# An antibody Fv against a TfoX C-terminal domain

## The starting design and its binding site

The starting design is an antibody Fv that lies across a largely helical face of a TfoX C-terminal domain-containing protein from an unclassified Bacteroidota organism. All structures and outcomes here are computational predictions, with no experimental check.

Target: MGKLLHLPNIGQELEKKLLAAGIDSPERLREKGSRNAFVKIKTIDSSANFDMLLSLEGAVQGLLSDELEIQTTSELKEFMEIFNQ

Starting design: VH: EVQLQESGPSLVKPSQTLSLTCSVTGDSITRLIWSWIRKFPGNKLEYMGYIRYNGSTDYHPSLKSRISITRDTSKNQYYLQLNSVTTEDTATYYCARGNIGYWGQGTSVTVSS VL: DIVLTQSPATLSVTPGDSVSLSCRASQSVDEMLHWYQQKSHESPRLLIKYATTLLSGIPSRFSGSGSGTDFTLSINSVETEDFGMYFCQQTQQNPLTFGGGTKLEIK

Backbone model:
């Protein structure tokens, strides 16, 4: 029931968006991955942005978003640029 | 406005190497992903591979032994090399920005004796 | 490789008809499914990204739906400019793959 809140970077607002996107557990979030979760959230929340994508990836890896490796954040930035074109 | 233009020979003989150039304007190839895609007679599309901003590449497994994608960042161009071609490599070849989105005009290549 | 199967192969319609084009994936691609249109003598043009997101400048008569393995491109009230080839593409897993296409033609 609030298992998502135990993940790093996941506060109550992001938990609500994950639940609305059908991602209701840490296990489901890890299975889906940050990119898929972000896409799903973006279809129901136009304010979803790069910071959210970083938060989701951190949650998947068990890291704070500022602990992500530079290669990971660079690849997520590429994804966002292609996504926003 | 980004533009991609393919160039190279329209006719290549079997067993030779197909070499194509993609010239990019309006964006830098040191960003994002830059792709090669081909369309066979009969409308089948194949995603051949791409080169990333840092020069790393990813190739379709069926082409991995014969394909090379390279770049020259000073010219803002990237290249396709396909070795040991056969008539089955006859297709329209496209370069593209990203793994989805913007495609060039395409260039028709026939592999024939 | 993820195989995308498009059906029907050809769809013959009269302008004004509404149509649905199917793309089925051999395994889940979640929402990483995109739709292109290619008219004669033109390059493919992206219509819909990530299953449901219509690109800017694409007429609202186009829409996409589905997730996982079953996807649909819908055209509400086909116009003469819509005739051509339609391809789906998945970007969930390398190698990136395309469907075999659906030809939308005038009846």
């Amino acid at each position: 029931m609030g298992k998502l809140l135990h993940l790093p970077n996941i506060g109550q607002e992001l938990e609500k968006k994950l639940l609305a996107a059908g991602i209701d557990s840490p296990e489901r979030l890890r299975e889906k991955g940050s990119r898929n979760a972000f896409v799903k959230i973006k279809t129901i929340d136009s304010s979803a942005n790069f910071d959210m994508l970083l938060s989701l990836e951190g949650a998947v890896q068990g890291l704070l978003s500022d602990e992500l490796e530079i290669q990971t954040t660079s690849e997520l930035k590429e994804f966002m640029e292609i996504f926003n074109q | 406005e980004v533009q991609l233009q393919e160039s190279g020979p329209s006719l290549v003989k079997p067993s030779q190497t197909l070499s194509l150039t993609c010239s990019v304007t309006g964006d830098s190839i040191t960003r994002l992903i830059w792709s090669w895609i081909r369309k066979f007679p009969g409308n089948k599309l194949e995603y051949m591979g791409y080169i990333r901003y840092n020069g790393s590449t990813d190739y379709h497994p069926s082409l991995k032994s014969r394909i090379s994608i390279t770049r020259d960042t000073s010219k803002n161009q990237y290249y396709l090399q396909l070795n040991s071609v056969t008539t089955e490599d006859t297709a329209t070849y496209y370069c593209a920005r990203g793994n989805i989105g913007y495609w060039g005009q395409g260039t028709s290549v026939t592999v024939s004796s | 490789d993820i195989v995308l199967t498009q059906s029907p192969a050809t769809l013959s319609v009269t302008p004004g008809d509404s149509v649905s084009l199917s793309c089925r994936a051999s395994q889940s691609v979640d929402e990483m499914l995109h739709w292109y249109q290619q008219k004669s003598h033109e390059s493919p043009r992206l219509l819909i990204k990530y299953a449901t997101t219509l690109l800017s400048g694409i007429p609202s008569r186009f829409s996409g739906s589905g997730s996982g393995t079953d996807f649909t491109l819908s055209i509400n009230s086909v116009e003469t400019e819509d005739f051509g080839m339609y391809f789906c593409q998945q970007t969930q897993q390398n190698p990136l793959t395309f469907g075999g296409g659906t030809k939308l033609e005038i009846k």

The prefixes H: and L: mark the binder's heavy and light chains, each numbered sequentially, and unprefixed residues belong to the target. The heavy chain faces the acidic Glu75, Glu78 and Glu81, along with Ile82 and the terminal Gln85. The light chain covers Lys32, Arg35, Asn36 and Lys40 and a hydrophobic patch of Val39, Phe79 and Phe83. Each candidate is made from, and compared with, the best design so far, called the incumbent.

## Contacts with the acidic helix and the basic edge

Candidate 1 combines H:Y53V with L:Q92R. H:Tyr53 rests against Glu78, and L:Gln92 hydrogen-bonds to Asn36. The pair scores far below the starting design and yields no reliable pose. An arginine near the target's basic edge may be repelled, though the two mutations cannot be separated.

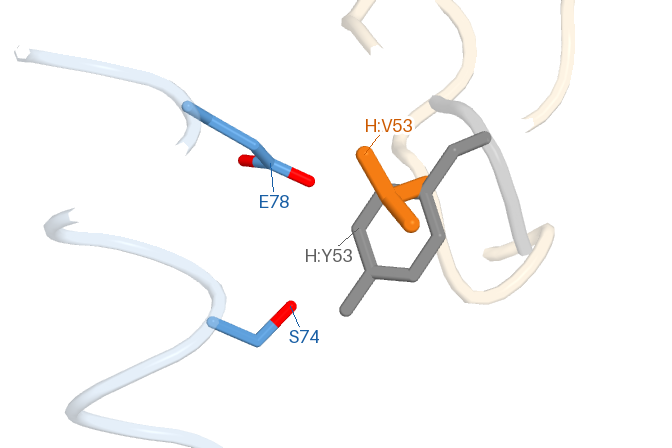
H:Y53V beside Ser74 and Glu78, with the old side chain in gray, the new one in orange and target residues in blue. The close-ups each come from a single predicted structure, whose polar contacts are dashed; the discussion ignores those that don't recur across predictions.

Candidate 2 carries H:Y53R and L:Y50R, replacing the tyrosine on Glu78 and another that covers Val39, Phe79 and Phe83. Computed binding goes down sharply. The model cannot place the Fv with confidence, plausibly because L:Arg50 brings a charge onto a hydrophobic patch.

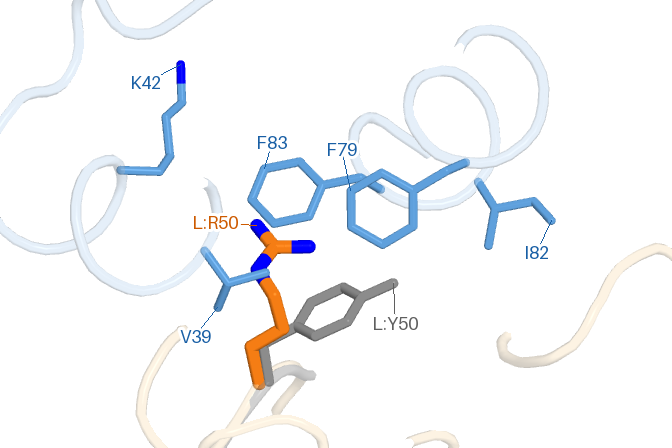
L:Y50R, overlaid on the earlier pose, with Val39, Lys42, Phe79, Ile82 and Phe83.

Candidate 3 makes one mutation, H:L32K, at a leucine lying against Glu81. It is computed to be strongly unfavorable, and the pose becomes uncertain. Despite the nearby glutamates, this site seems to need a compact nonpolar group more than a complementary charge.

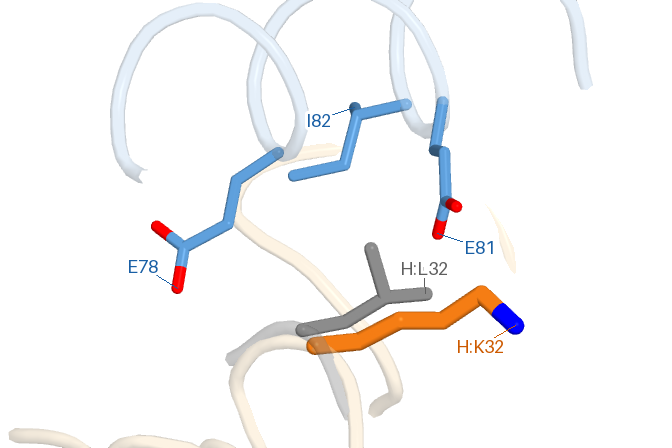
H:L32K, superposed on the earlier pose, near Glu78, Glu81 and Ile82.

In candidate 4, L:E31N accompanies L:T52R. L:Glu31 packs against Val39 and Lys40 and forms a salt bridge with the latter, while L:Thr52 only grazes Thr43. The candidate underperforms badly in silico, with no dependable binding mode. Removing an acid and adding a base probably both work against this positively charged region.

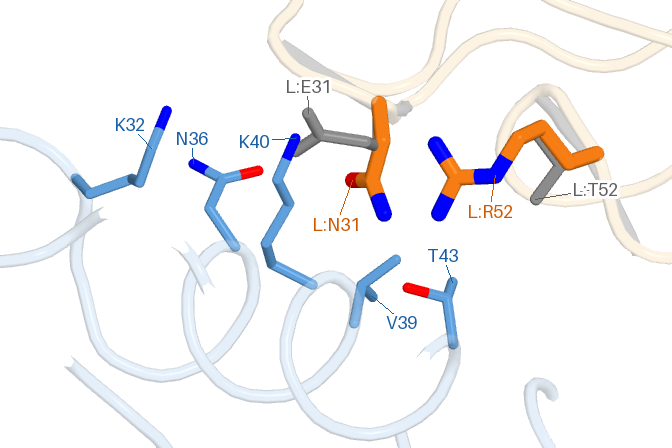
L:E31N and L:T52R on the earlier pose, with Lys32, Asn36, Val39, Lys40 and Thr43.

Candidate 5 pairs H:R52H with H:G101T. H:Arg52 forms salt bridges with Glu75 and Glu78, and H:Gly101 brushes Gln85. The mutations are predicted to diminish binding greatly and leave the pose unresolved. Histidine lacks arginine's reach and steady charge, and threonine may also constrain CDR-H3.

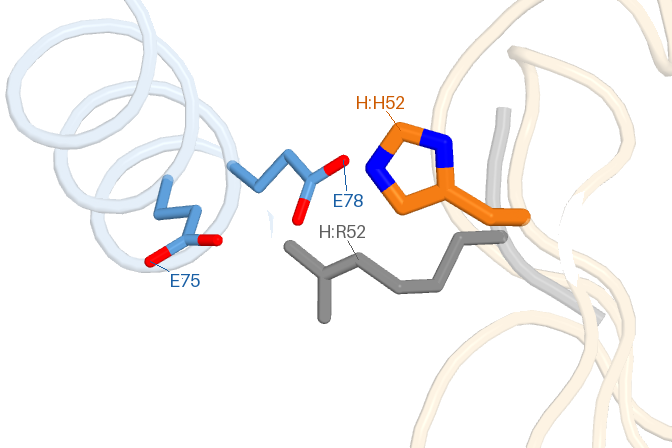
H:R52H, set onto the earlier pose, facing Glu75 and Glu78.

## CDR-H3 and CDR-L1

Candidate 6 introduces H:I100T and L:D30N. H:Ile100 contacts Ile82 and hydrogen-bonds to Gln85 through its backbone. L:Asp30 pairs with Lys32, and both touches and hydrogen-bonds to Asn36. The result scores far below the incumbent, and no trustworthy pose emerges. Reduced hydrophobic surface, the missing charge or both could be responsible.

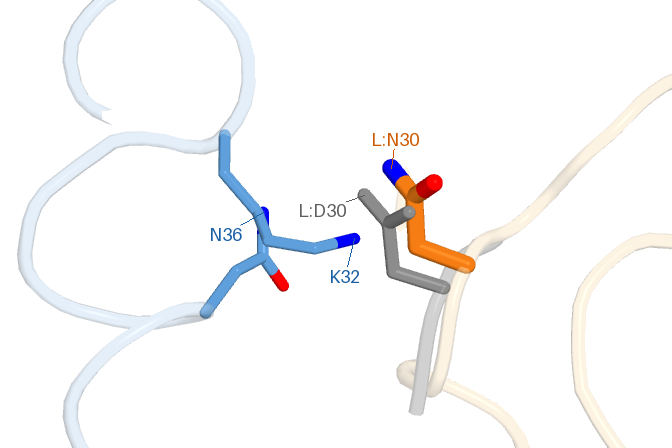
L:D30N, mapped onto the earlier pose, next to Lys32 and Asn36.

Candidate 7 combines L:D30E, at that same aspartate, with H:G98N, at a glycine that scarcely reaches Ile82. Computed binding goes up, and both mutations enter the incumbent. H:Asn98 packs against Ile82 and hydrogen-bonds to Gln85, while L:Glu30 keeps the Lys32 salt bridge and touches Asn36 without the hydrogen bond. H:Leu32 extends its contacts to Glu78 and Ile82. Meanwhile H:Arg52 loses Glu75, H:Tyr53 loses Glu78 and H:Arg97 loses its hydrogen bond to Gln85. Closer packing around Ile82 may outweigh these losses, but neither mutation can be credited alone.

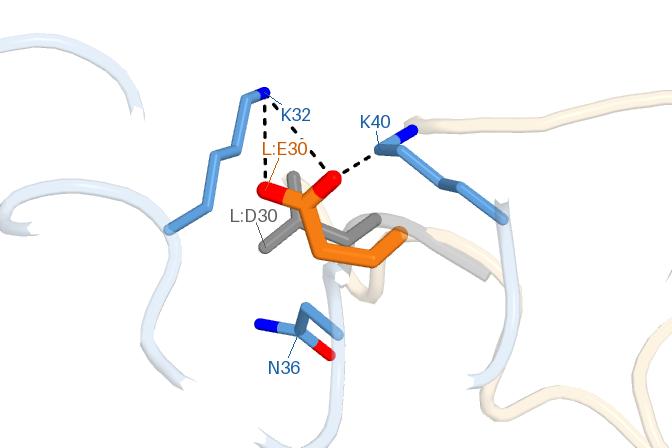
L:D30E with Lys32, Asn36 and Lys40.

## CDR-H1 and its neighbors

Candidate 8 carries H:L32S and H:I33E. Both original residues lie against Glu78 and Ile82, and the leucine also meets Glu81. The pair is computed to be highly unfavorable, with no convincing pose. It strips away nonpolar surface and puts an acid beside an acidic helix, either of which could be costly.

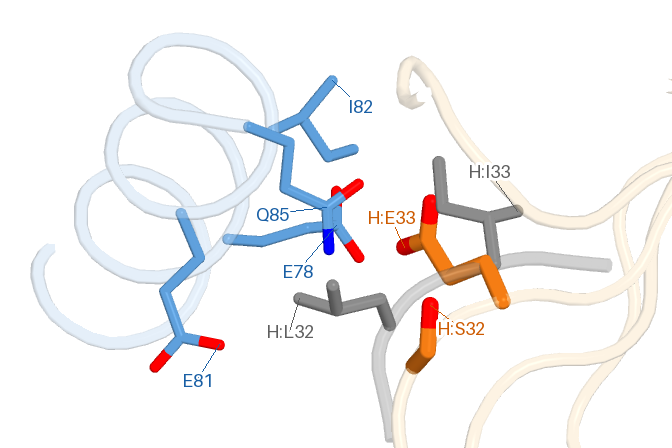
H:L32S and H:I33E, overlaid on the earlier pose, with Glu78, Glu81, Ile82 and Gln85.

Candidate 9 makes the mutation H:I29V, at a residue with no persistent target contact. It outperforms the incumbent in silico and replaces it. The valine makes no steady contact either, although H:Tyr53 returns to Glu78. The effect is presumably indirect, perhaps through the shape of CDR-H1.

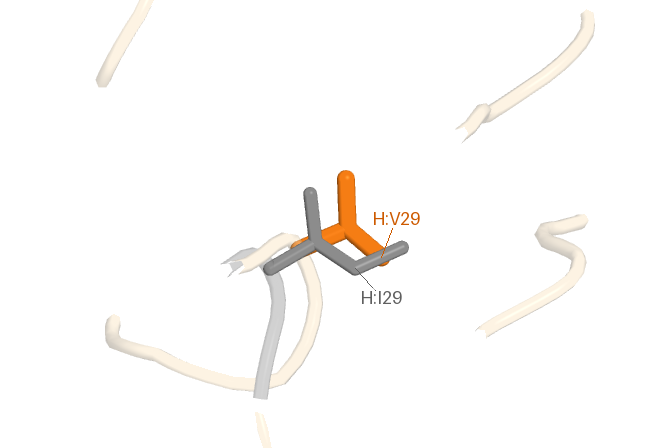
H:I29V, with no target residue near enough to be drawn.

Candidate 10 applies H:L32F to the leucine spanning Glu78, Glu81 and Ile82. Computed binding falls steeply. The phenylalanine retains only Glu81, and a restored backbone hydrogen bond from H:Ile100 to Gln85 does not compensate. Hydrophobicity alone appears insufficient, and the rigid ring probably fits less well than leucine's branched chain.

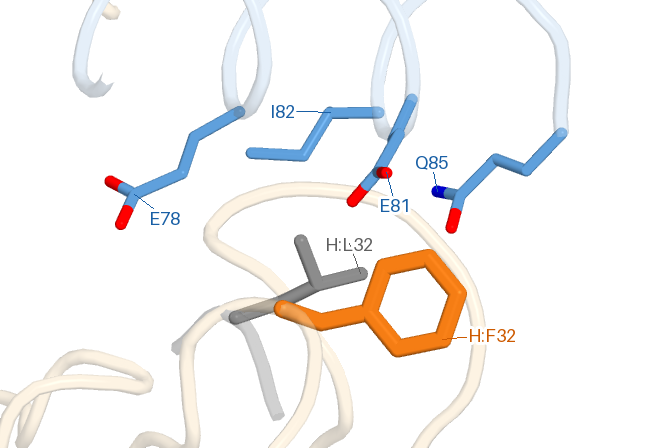
H:L32F among Glu78, Glu81, Ile82 and Gln85.

Candidate 11 joins H:R31H to H:Y53S. The arginine forms a salt bridge with Glu81, and the tyrosine lies on Glu78. Together the mutations are predicted to boost binding, and both are carried forward. H:His31 hydrogen-bonds to Glu81, H:Ser53 has no stable contact, and H:Ile100 comes off Ile82. These contacts do not explain the gain, but they suggest that neither the original salt bridge nor the tyrosine ring is essential.

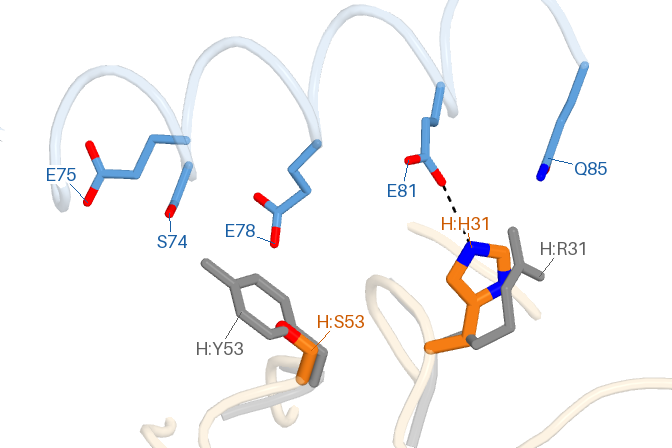
H:R31H and H:Y53S with Ser74, Glu75, Glu78, Glu81 and Gln85.

## The hydrophobic center and its charged flanks

Candidate 12 carries H:I33V and L:Y50F. In the incumbent, H:Ile33 touches Glu78 and Ile82, and L:Tyr50 touches Val39 and Phe83. The candidate scores below the incumbent. L:Phe50 adds Phe79 and Ile82, and hydrogen bonds form from H:Ser53 to Glu78 and from H:Asn54 to Gln71. However, H:Val33, H:Leu32 and H:Asn98 all lose Ile82, and H:His31 loses its bond to Glu81. The heavy chain's hold on Ile82 may matter more than the added contacts.

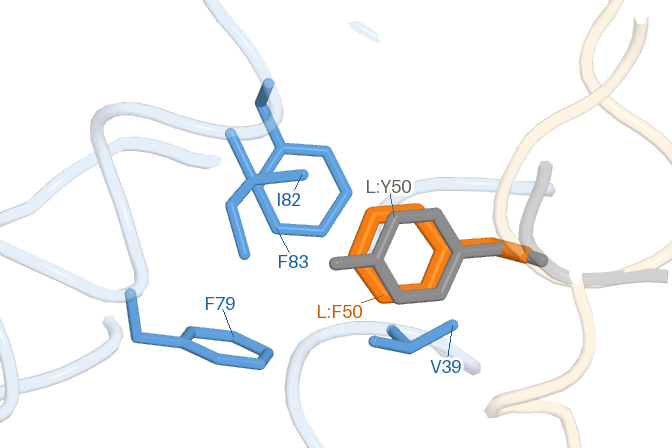
L:Y50F against Val39, Phe79, Ile82 and Phe83.

Candidate 13 pairs H:N99Y with L:E30Y. H:Asn99 skims Ile82, while L:Glu30 by now bridges both Lys32 and Lys40 and touches Asn36. Computed binding is essentially unchanged, so the incumbent stays. H:Tyr99 packs against Ile82, L:Tyr30 lies on Lys32 and Asn36, and L:Gln92 regains its hydrogen bond to Asn36, though L:Glu31 loses packing with Lys40. The new contacts may roughly offset the lost salt bridges.

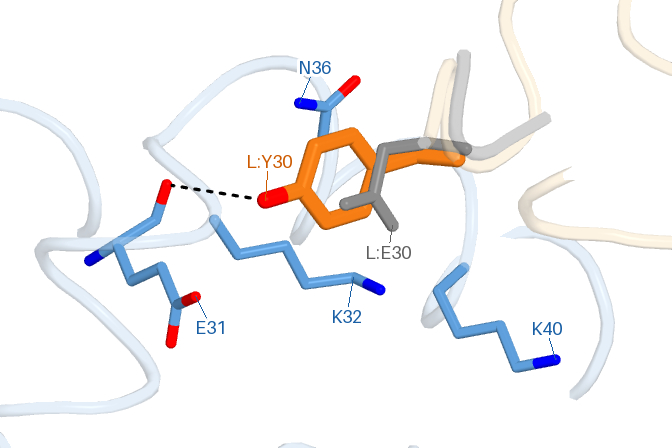
L:E30Y with the target's Glu31, Lys32, Asn36 and Lys40.

Candidate 14 combines H:L32D with L:E31M. The leucine contacts Glu78, Glu81 and Ile82, and the glutamate touches Val39 and pairs with Lys40. The mutations are predicted to diminish binding severely. H:Asp32 contacts only Glu81, placing like charges together, and L:Met31 keeps its packing without the salt bridge. L:Glu30 also loses Lys40, H:Ile33 loses Ile82 and L:Met32 loses Val39. Repulsion and lost charge pairing probably outweigh the hydrogen bonds gained from H:Ser53 to Glu78 and from H:Asn54 to Gln71.

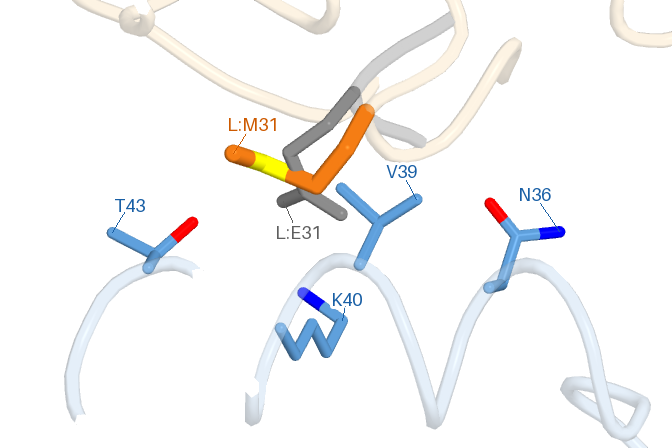
L:E31M near Asn36, Val39, Lys40 and Thr43.

Candidate 15 introduces L:E30R and L:Y50R, replacing the acid paired with Lys32 and Lys40 and the ring on Val39 and Phe83. It underperforms by a wide margin in silico and finds no credible pose. Arginine at L:30 would face lysines, and at L:50 a hydrophobic patch, so either could be disruptive.

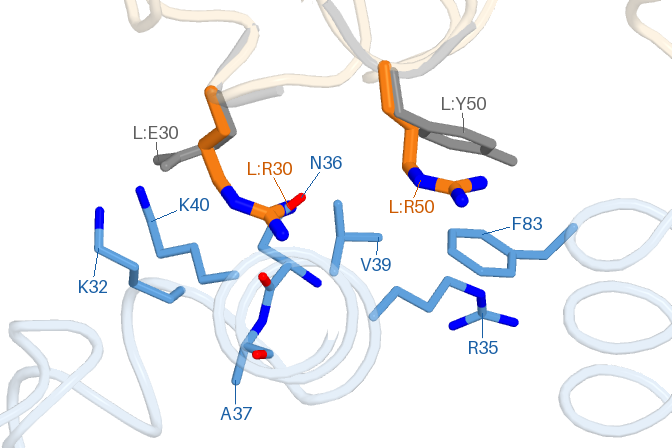
L:Y50R and L:E30R, placed on the earlier pose, with Lys32, Arg35, Asn36, Ala37, Val39, Lys40 and Phe83.

Candidate 16 carries H:I33T and H:R52G. The isoleucine lies against Glu78 and Ile82, and the arginine forms a salt bridge with Glu78. Computed binding drops markedly. H:Thr33 hardly reaches either partner, H:Gly52 makes no lasting contact, and H:Leu32 loses Ile82. H:Ile100 regains Ile82, and hydrogen bonds link H:Ser53 to Glu78 and L:Gln92 to Asn36, but these apparently cannot replace the lost packing and salt bridge.

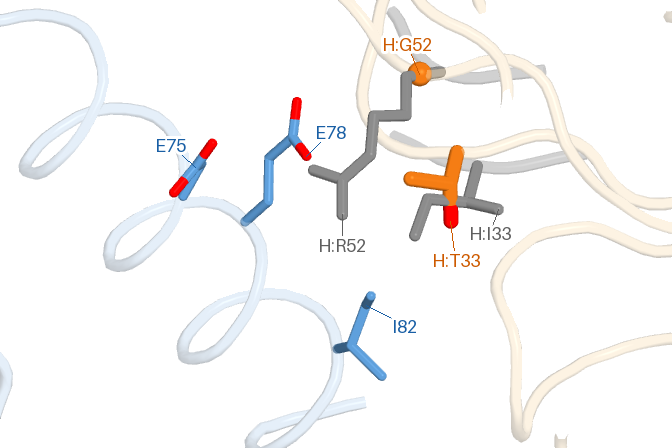
H:I33T and H:R52G opposite Glu75, Glu78 and Ile82.

## The final complex

The best design is candidate 11, which carries H:I29V, H:R31H, H:Y53S, H:G98N and L:D30E. It scores far above the starting design, and its interface is predicted with confidence.

Final design: VH: EVQLQESGPSLVKPSQTLSLTCSVTGDSVTHLIWSWIRKFPGNKLEYMGYIRSNGSTDYHPSLKSRISITRDTSKNQYYLQLNSVTTEDTATYYCARNNIGYWGQGTSVTVSS VL: DIVLTQSPATLSVTPGDSVSLSCRASQSVEEMLHWYQQKSHESPRLLIKYATTLLSGIPSRFSGSGSGTDFTLSINSVETEDFGMYFCQQTQQNPLTFGGGTKLEIK

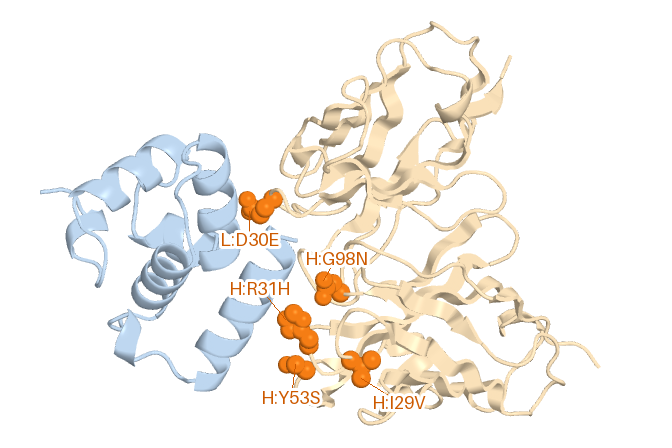
The final complex, with the target in pale blue, the binder in pale orange and side chains that differ from the start as orange spheres.

## What the target wants

On the heavy chain, the predictions favor aliphatic packing against Glu78 and Ile82 from H:Leu32 and H:Ile33. The leucine has the firmest support, since lysine and phenylalanine each diminish predicted binding on their own. Around this center, the favored design has H:Arg52 pairing with Glu78, and H:His31 and H:Asn98 hydrogen-bonding to Glu81 and Gln85. A small serine suffices at H:53, and valine is preferred to isoleucine at H:29.

On the light chain, the predictions favor L:Met32 and the aromatic L:Tyr50 over the hydrophobic patch, with L:Lys49 bonding to the backbone of Phe83 and Gln85, although L:Met32 and L:Lys49 are never varied. Glutamates at L:30 and L:31 complement Lys32 and Lys40, and tyrosine at L:30 is tolerated alongside H:N99Y.

Much of this evidence comes from paired mutations. With that caveat, the predictions favor keeping H:Arg52 and L:Glu31, and avoiding new arginines on the light-chain face and acidic, polar or smaller residues at H:32 and H:33.